Interviewer: The target is a DUF1858 domain-containing protein from Tissierellia: MKLEKSTKIGELVEKYPEVKNFLKTLSPEYSNLDNPELFAMMKDIATLEMVAIKGGFEFDELKEKLENFINA

The starting nanobody, numbered sequentially rather than by an antibody scheme, is: QVQLQESGGGLVQPGGSLRLSCAASGFTFGDYDMSWVRQAPGEGREWVSYILKVRDYPYYADSVKGRFTIARDNVKNTLYLLMDSLKSDDTAVYYCARIILFGQLTPGDPDPIVWGQGTQVTVSS

Predicted complex (target, then binder):
Amino acid sequence: MKLEKSTKIGELVEKYPEVKNFLKTLSPEYSNLDNPELFAMMKDIATLEMVAIKGGFEFDELKEKLENFINA
Amino acid sequence: QVQLQESGGGLVQPGGSLRLSCAASGFTFGDYDMSWVRQAPGEGREWVSYILKVRDYPYYADSVKGRFTIARDNVKNTLYLLMDSLKSDDTAVYYCARIILFGQLTPGDPDPIVWGQGTQVTVSS
Repeated sequence: MKLEKSTKIGELVEKYPEVKNFLKTLSPEYSNLDNPELFAMMKDIATLEMVAIKGGFEFDELKEKLENFINA
Repeated sequence: QVQLQESGGGLVQPGGSLRLSCAASGFTFGDYDMSWVRQAPGEGREWVSYILKVRDYPYYADSVKGRFTIARDNVKNTLYLLMDSLKSDDTAVYYCARIILFGQLTPGDPDPIVWGQGTQVTVSS
């Protein structure tokens, strides 16, 4: 899938379930990413732009890391 | 003690406007993301709007985009939802929520979501 700033985290994780655990390895800011109540609420709100901001990444930096992971 | 108190709900005709307020206390308001979530009778909770602590950047559900505006005042510790062009489908209890998005929880902040009590919005002719 194409990763854009507006891509929702729920859409990405549905297609690539291992992304949840991968993101947790990138920053302590993602340590509670798989909390069931939070993820259920946020899966259709949280964009990759928001995820990048939360982890302290530039969007293109996070996009590259995610693309490398899902294409490996 | 974290507290969120919503106000500003009421009965309004279709096409009308309301401003909801959420008074926050017991935490450093500007350090958290905040959200508005609504629940219509017999339905699950539906997110409406989200505001990041960083840059106060807003996000909206498609169903309200262009009609609702989220804002916060970090001096008054108050979150707002400005609702214009209200429709009957907007009828719901509206909740304010404090969010710890994905980050590590602590014993002092053990809940990733803290909910307010809710304020009723009814849009009826």

All structures and outcomes here are computed predictions, not measurements.

What does Q104→E in the binder's CDR3 do?

Designer: Predicted binding is essentially unchanged. Q104 makes a backbone hydrogen bond with target S31, whereas the glutamate only grazes target P28 and E29, and binder F102 gains contact with target V51. The starting design remains the reference, the one to beat.

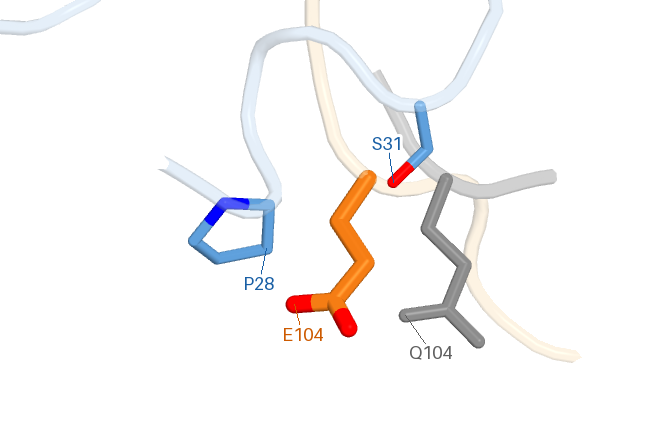
Q104→E beside target P28 and S31, with the old side chain gray, the new one orange and target residues blue. The close-ups each come from a single predicted structure, whose polar contacts are dashed; only those that persist from model to model count as bonds in the text.

Interviewer: What about F102→N in the same loop?

Designer: Predicted affinity decreases. F102 rests against target L33, L38 and A46 while its backbone hydrogen-bonds to that of S31 and N32. With asparagine, the binder cannot be placed reliably. A small polar group is probably a poor substitute for a ring on this hydrophobic surface.

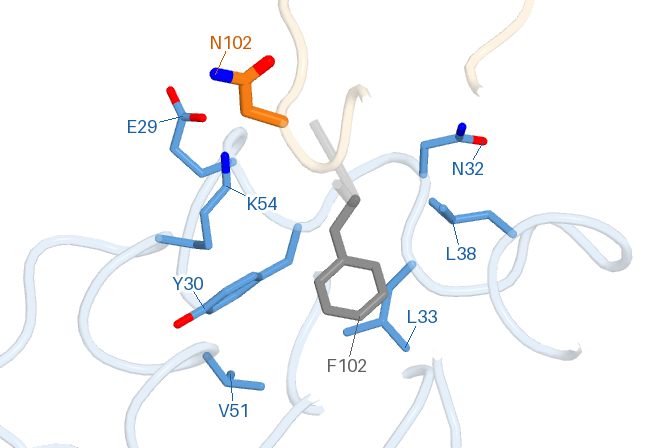
F102→N laid onto the reference pose, near target N32, L33 and L38.

Interviewer: How does D33→N/Y50→R/V54→L fare, spanning CDR1 and CDR2?

Designer: It scores far below the reference. Binder D33 forms a salt bridge with target K54, binder Y50 covers target M42, I45 and M50, and binder V54 meets target I53. The new design has no dependable pose. Neutralizing the acid or putting a charge on a nonpolar patch could each hurt, but this design cannot separate the edits.

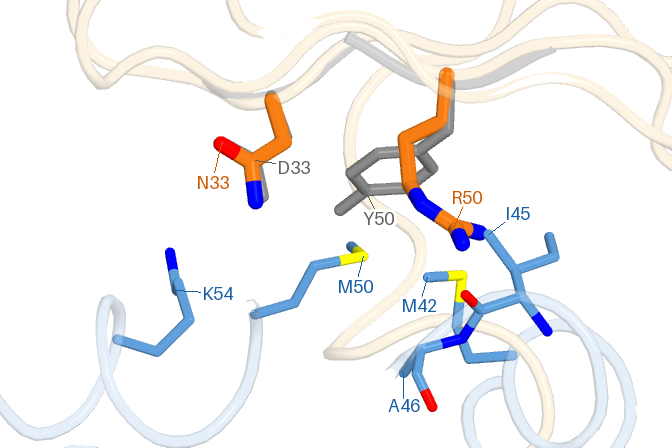
Y50→R and D33→N laid onto the reference pose, with target M42, I45, M50 and K54.

Interviewer: And Y57→K in CDR2?

Designer: Predicted affinity rises, and this becomes the reference. The tyrosine hardly reaches target E49, while the lysine lies against it and forms a salt bridge, the likely source of the gain. Elsewhere, binder L52 picks up target I53, binder F102 picks up target V51, and binder L101 gains a backbone hydrogen bond with target N32. Binder Y50 loses target M42.

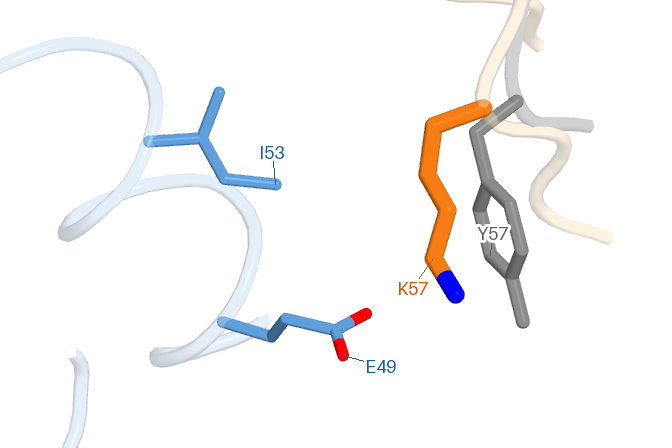
Y57→K beside target E49 and I53.

Interviewer: With K57 in place, what comes of I99→T/L101→M/L105→R in CDR3?

Designer: Predicted binding is reduced, so the edits are dropped. I99 sits against target M41, but threonine only brushes target L38. L101 has its hydrogen bond with target N32 and touches M42 and I45; methionine touches M42, A46 and M50. Position 105 shifts from target N32 to S31, and binder L52 loses target M50. Less hydrophobic cover for M41 may contribute, though no edit is isolated.

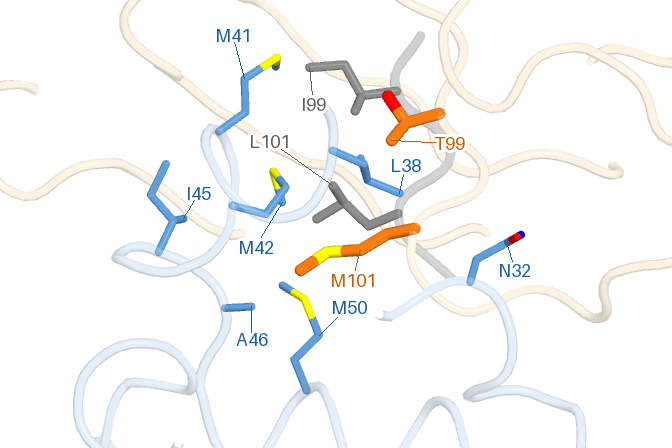
L101→M and I99→T among target L38, M41, M42 and M50.

Interviewer: What happens with D33→E/L101→T/F102→A?

Designer: Predicted affinity falls sharply, and no trustworthy complex emerges. In the current reference, binder F102 nestles among target Y30, A46, M50, V51 and K54, a space alanine could hardly fill. The other edits shrink its neighbor and lengthen the acid paired with target K54, so blame may be shared.

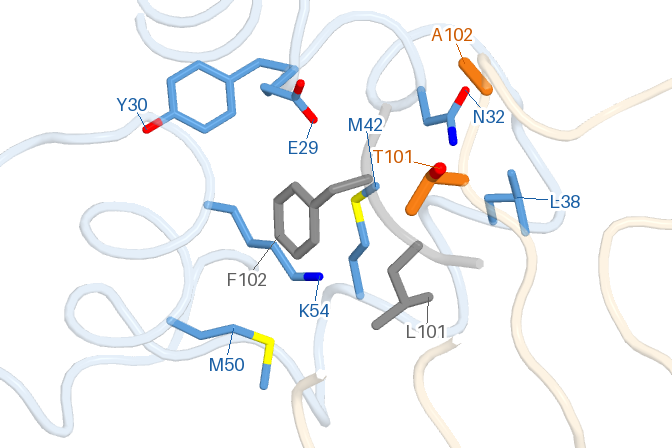
F102→A and L101→T laid onto the reference pose, near target Y30, M42, M50 and K54.

Interviewer: What does F102→E do alone?

Designer: Predicted affinity decreases greatly. The glutamate makes a salt bridge with target K54 and a backbone hydrogen bond with N32, but gives up the ring's packing and sits near the negative E29. Binder G103 also loses its backbone bond to target E29, and binder P112 leaves target L38. The new ion pair apparently cannot repay the lost packing and the repulsion.

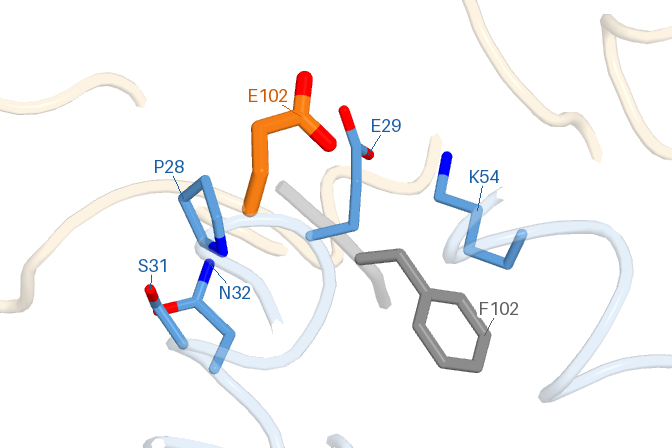
F102→E with the old binder laid onto the new pose, near target E29, N32 and K54.

Interviewer: How about Q104→H?

Designer: It scores level with the reference and is not kept. Glutamine here leans on target P28, and histidine does the same, so the two polar side chains look interchangeable.

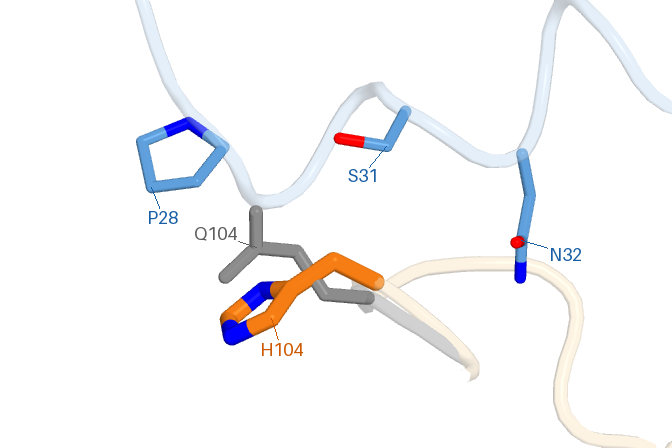
Q104→H beside target P28, S31 and N32.

Interviewer: And the consecutive CDR3 edits L101→Y/F102→E/G103→Q?

Designer: Predicted binding is greatly reduced, and the pose is too uncertain to read. In the reference, L101 and F102 supply hydrophobic packing while G103 pairs its backbone with target E29. F102→E is already very costly alone and could suffice. Replacing glycine might also strain the loop, but that is not isolated.

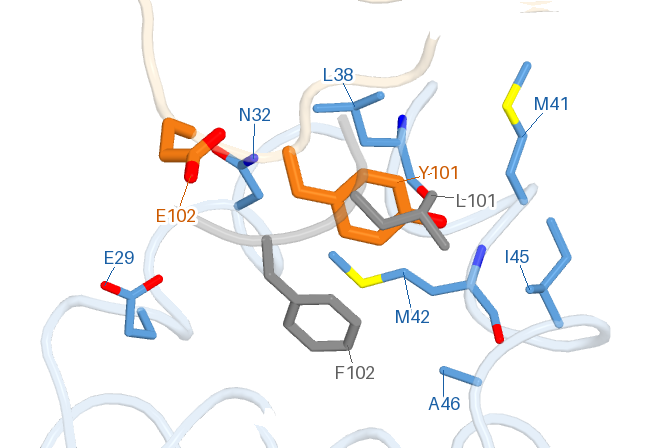
L101→Y and F102→E laid onto the reference pose, near target E29, N32, M42 and I45.

Interviewer: Where does L101→P/F102→E/Q104→D land?

Designer: Far below the reference, without a reliable placement. The residues replaced touch target M42 and I45, the patch around V51, and P28, respectively. Glutamate at 102 is again a likely cause. Proline also restricts the backbone and removes its amide hydrogen, which could disturb the loop beside target N32.

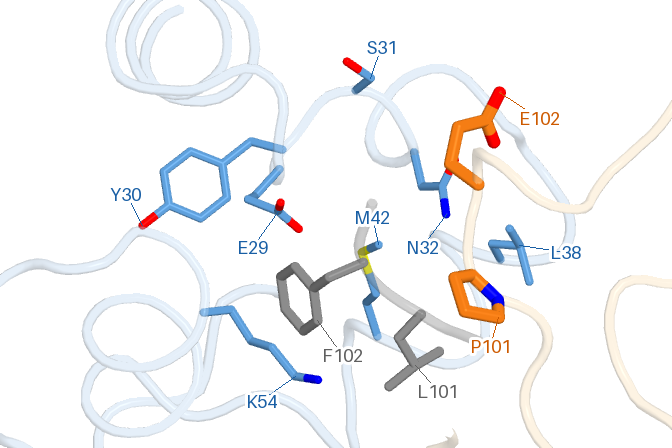
F102→E and L101→P laid onto the reference pose, near target Y30, N32, M42 and K54.

Interviewer: What about D33→N by itself?

Designer: Predicted affinity falls steeply, and the binder has no well-defined position on the target. Asparagine is nearly the size of aspartate but lacks the charge for a salt bridge with target K54. That suggests the charge is central, and this edit could account for the result of D33→N/Y50→R/V54→L.

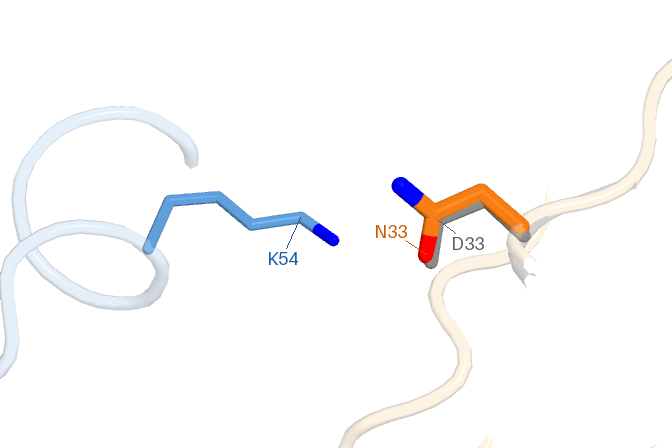
D33→N laid onto the reference pose, beside target K54.

Interviewer: How does Y59→P/F102→Y/L105→I compare?

Designer: It scores far below the reference, and its contacts cannot be assigned with confidence. Y59, in CDR2, hydrogen-bonds to target E49 and lies against T47 and M50, a role proline is ill suited to fill. Tyrosine at 102 brings a hydroxyl toward a largely nonpolar site, and isoleucine reshapes the side chain beside target N32. Their individual effects are unknown.

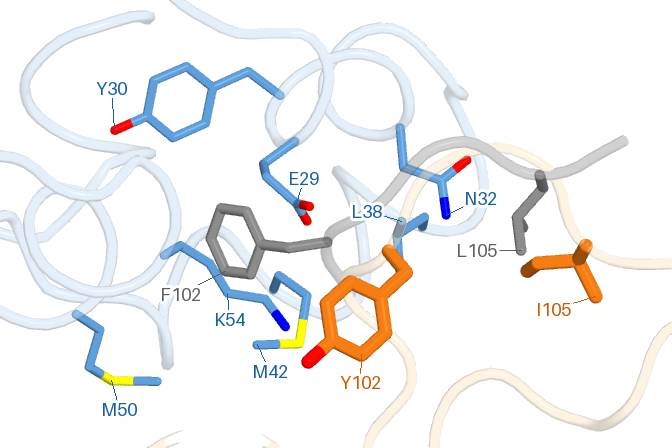
F102→Y and L105→I with target Y30, N32, M50 and K54.

Interviewer: What does Q104→I give?

Designer: A decrease in predicted affinity. Isoleucine still touches target P28, but binder L101 loses its backbone hydrogen bond with target N32 and gains contact with L33 and L38, while binder Y50 regains target M42. Since glutamate and histidine are tolerated at 104, a branched hydrophobic residue may shift the loop unfavorably.

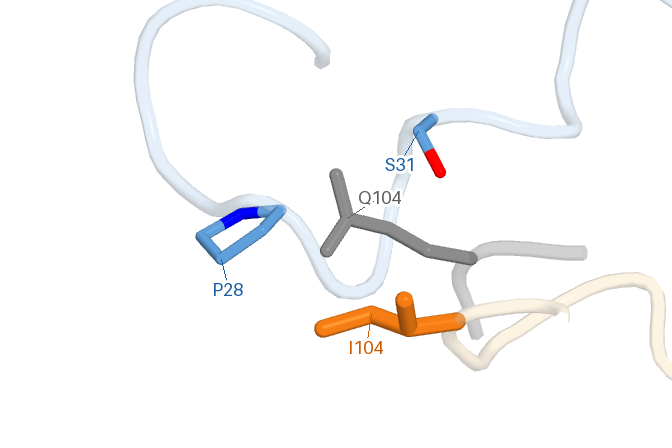
Q104→I beside target P28 and S31.

Interviewer: And K53→D in CDR2?

Designer: Predicted affinity increases. Binder K53 has no consistent partner in the reference, and in the starting design it sits near the equally positive target K54. Aspartate forms a salt bridge with that lysine, joining binder D33. Reversing the charge plausibly turns a liability into an attraction. The reference now carries D53 and K57.

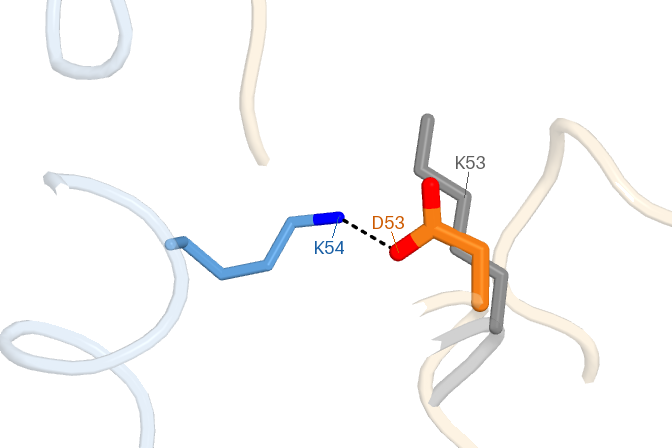
K53→D beside target K54.

Interviewer: What is the effect of L101→T on that background?

Designer: Predicted binding is reduced. Threonine keeps the contact with target M42 but loses I45 and the backbone hydrogen bond with N32. Binder I100 loses its own backbone bond with N32, although binder Y50 picks up M42. A short polar side chain seems to seat this stretch of CDR3 less well, so leucine stays.

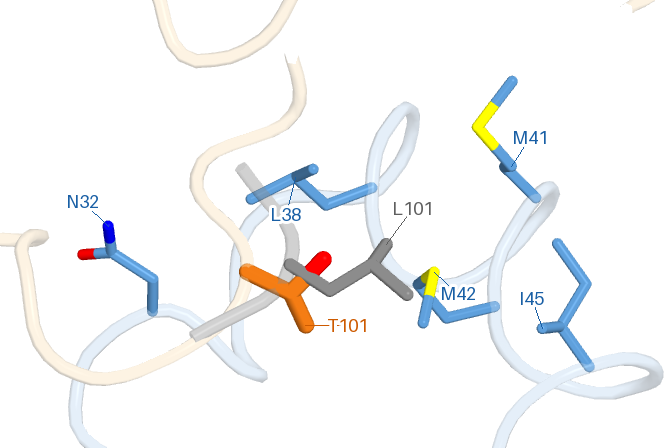
L101→T among target N32, M42 and I45.

Interviewer: What about D33→Y/L52→W/P112→R, one edit in each CDR?

Designer: Predicted affinity falls a long way, leaving no credible pose. Tyrosine removes an acid paired with target K54. Tryptophan adds bulk where L52 fits against target M50, I53 and K54, and arginine puts a charge where P112 meets target L38. Given D33→N, the lost acid is a strong suspect, but any of the three may contribute.

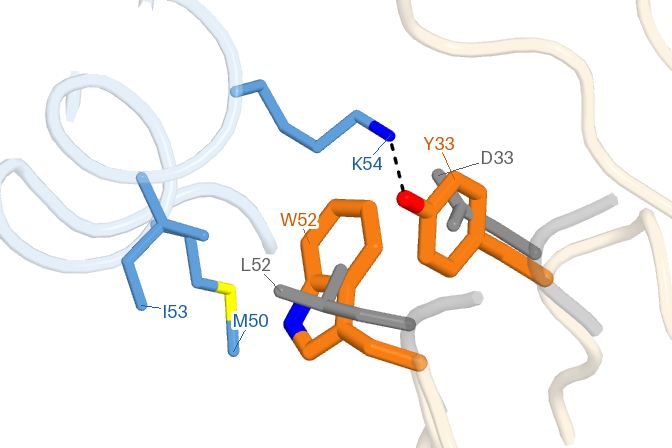
L52→W and D33→Y with target M50, I53 and K54.

Interviewer: How does L105→H in CDR3 do?

Designer: Predicted binding is about the same, and the reference stands. Leucine rests on target N32, while histidine only skims S31. The leucine's contact therefore seems to contribute little.

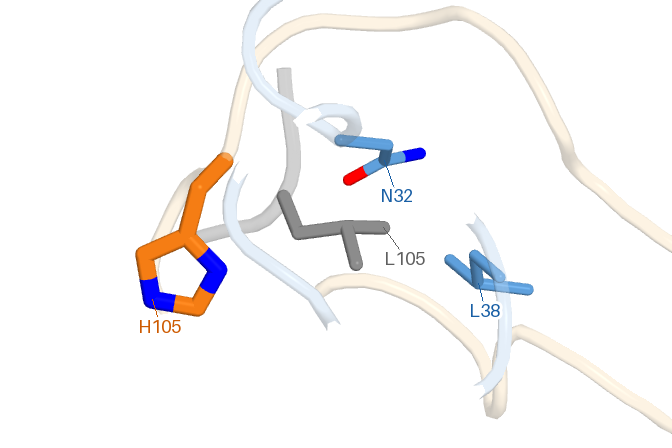
L105→H near target N32 and L38.

Interviewer: And L101→F/T106→S/D111→Q, also in CDR3?

Designer: Predicted binding is improved, and all three edits are kept. Leucine touches target M42 and I45 and bonds through the backbone with N32; phenylalanine spreads across M42, A46, M50, V51 and K54. Binder F102 leaves target M50 and gains a backbone bond with S31, and binder Y50 regains target M42. Binder K57 loses its salt bridge with target E49 but meets I53, and binder I100 loses its bond with target N32.

Positions 106 and 111 make no lasting target contact before or after. Fuller hydrophobic packing by F101 is thus a plausible explanation, but indirect effects of the other two edits cannot be excluded.

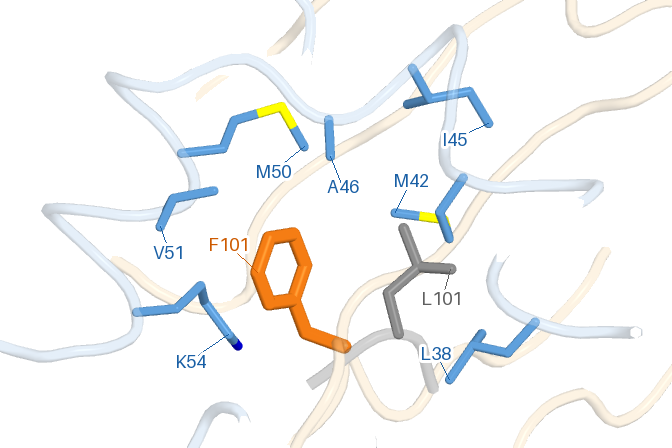
L101→F among target M42, A46, M50, V51 and K54.

Interviewer: Which design is best overall?

Designer: The one carrying K53→D/Y57→K/L101→F/T106→S/D111→Q. It scores far above the start, and its interface is predicted with confidence.

Its sequence is: QVQLQESGGGLVQPGGSLRLSCAASGFTFGDYDMSWVRQAPGEGREWVSYILDVRDKPYYADSVKGRFTIARDNVKNTLYLLMDSLKSDDTAVYYCARIIFFGQLSPGDPQPIVWGQGTQVTVSS

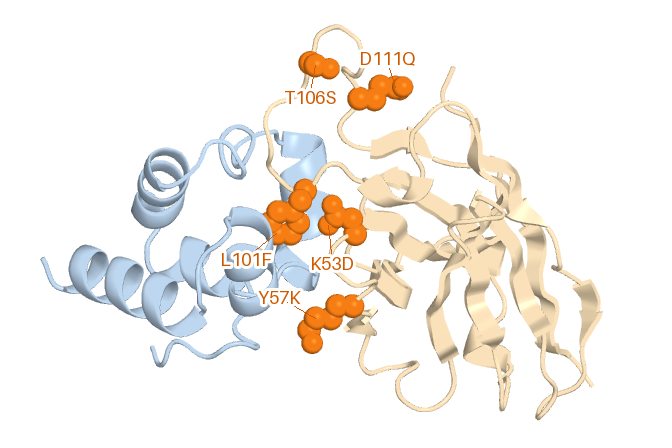
The whole final complex, with the target pale blue, the binder pale orange and side chains that differ from the start as orange spheres.

Interviewer: So what does this target want from a binder?

Designer: The predictions favor negative charge around target K54, supplied by aspartates at binder positions 33 and 53, each supported by a single edit. They also favor large hydrophobic side chains at binder 101 and 102. In the best design both are phenylalanine, with F101 covering the target's M42, M50 and V51 patch and F102 lying toward Y30, L33, L38 and F39. Binder residues 102 to 104 add backbone hydrogen bonds to the target loop holding E29, S31 and N32.

Around them, binder W47, Y50, L52, V54, I99, P112, I113 and W115 cover largely nonpolar faces of the target's helices, and binder Y59 hydrogen-bonds to target E49, though none of these is edited alone. Lysine is favored over tyrosine at binder 57, even though its salt bridge does not persist in the best design. Binder 104 tolerates glutamate or histidine, and 105 tolerates histidine.

The predictions argue against neutralizing D33, putting asparagine or glutamate at 102, shrinking 101 to threonine, or placing isoleucine at 104. An added salt bridge is favored where the old side chain does little, and disfavored where it costs a well-packed ring.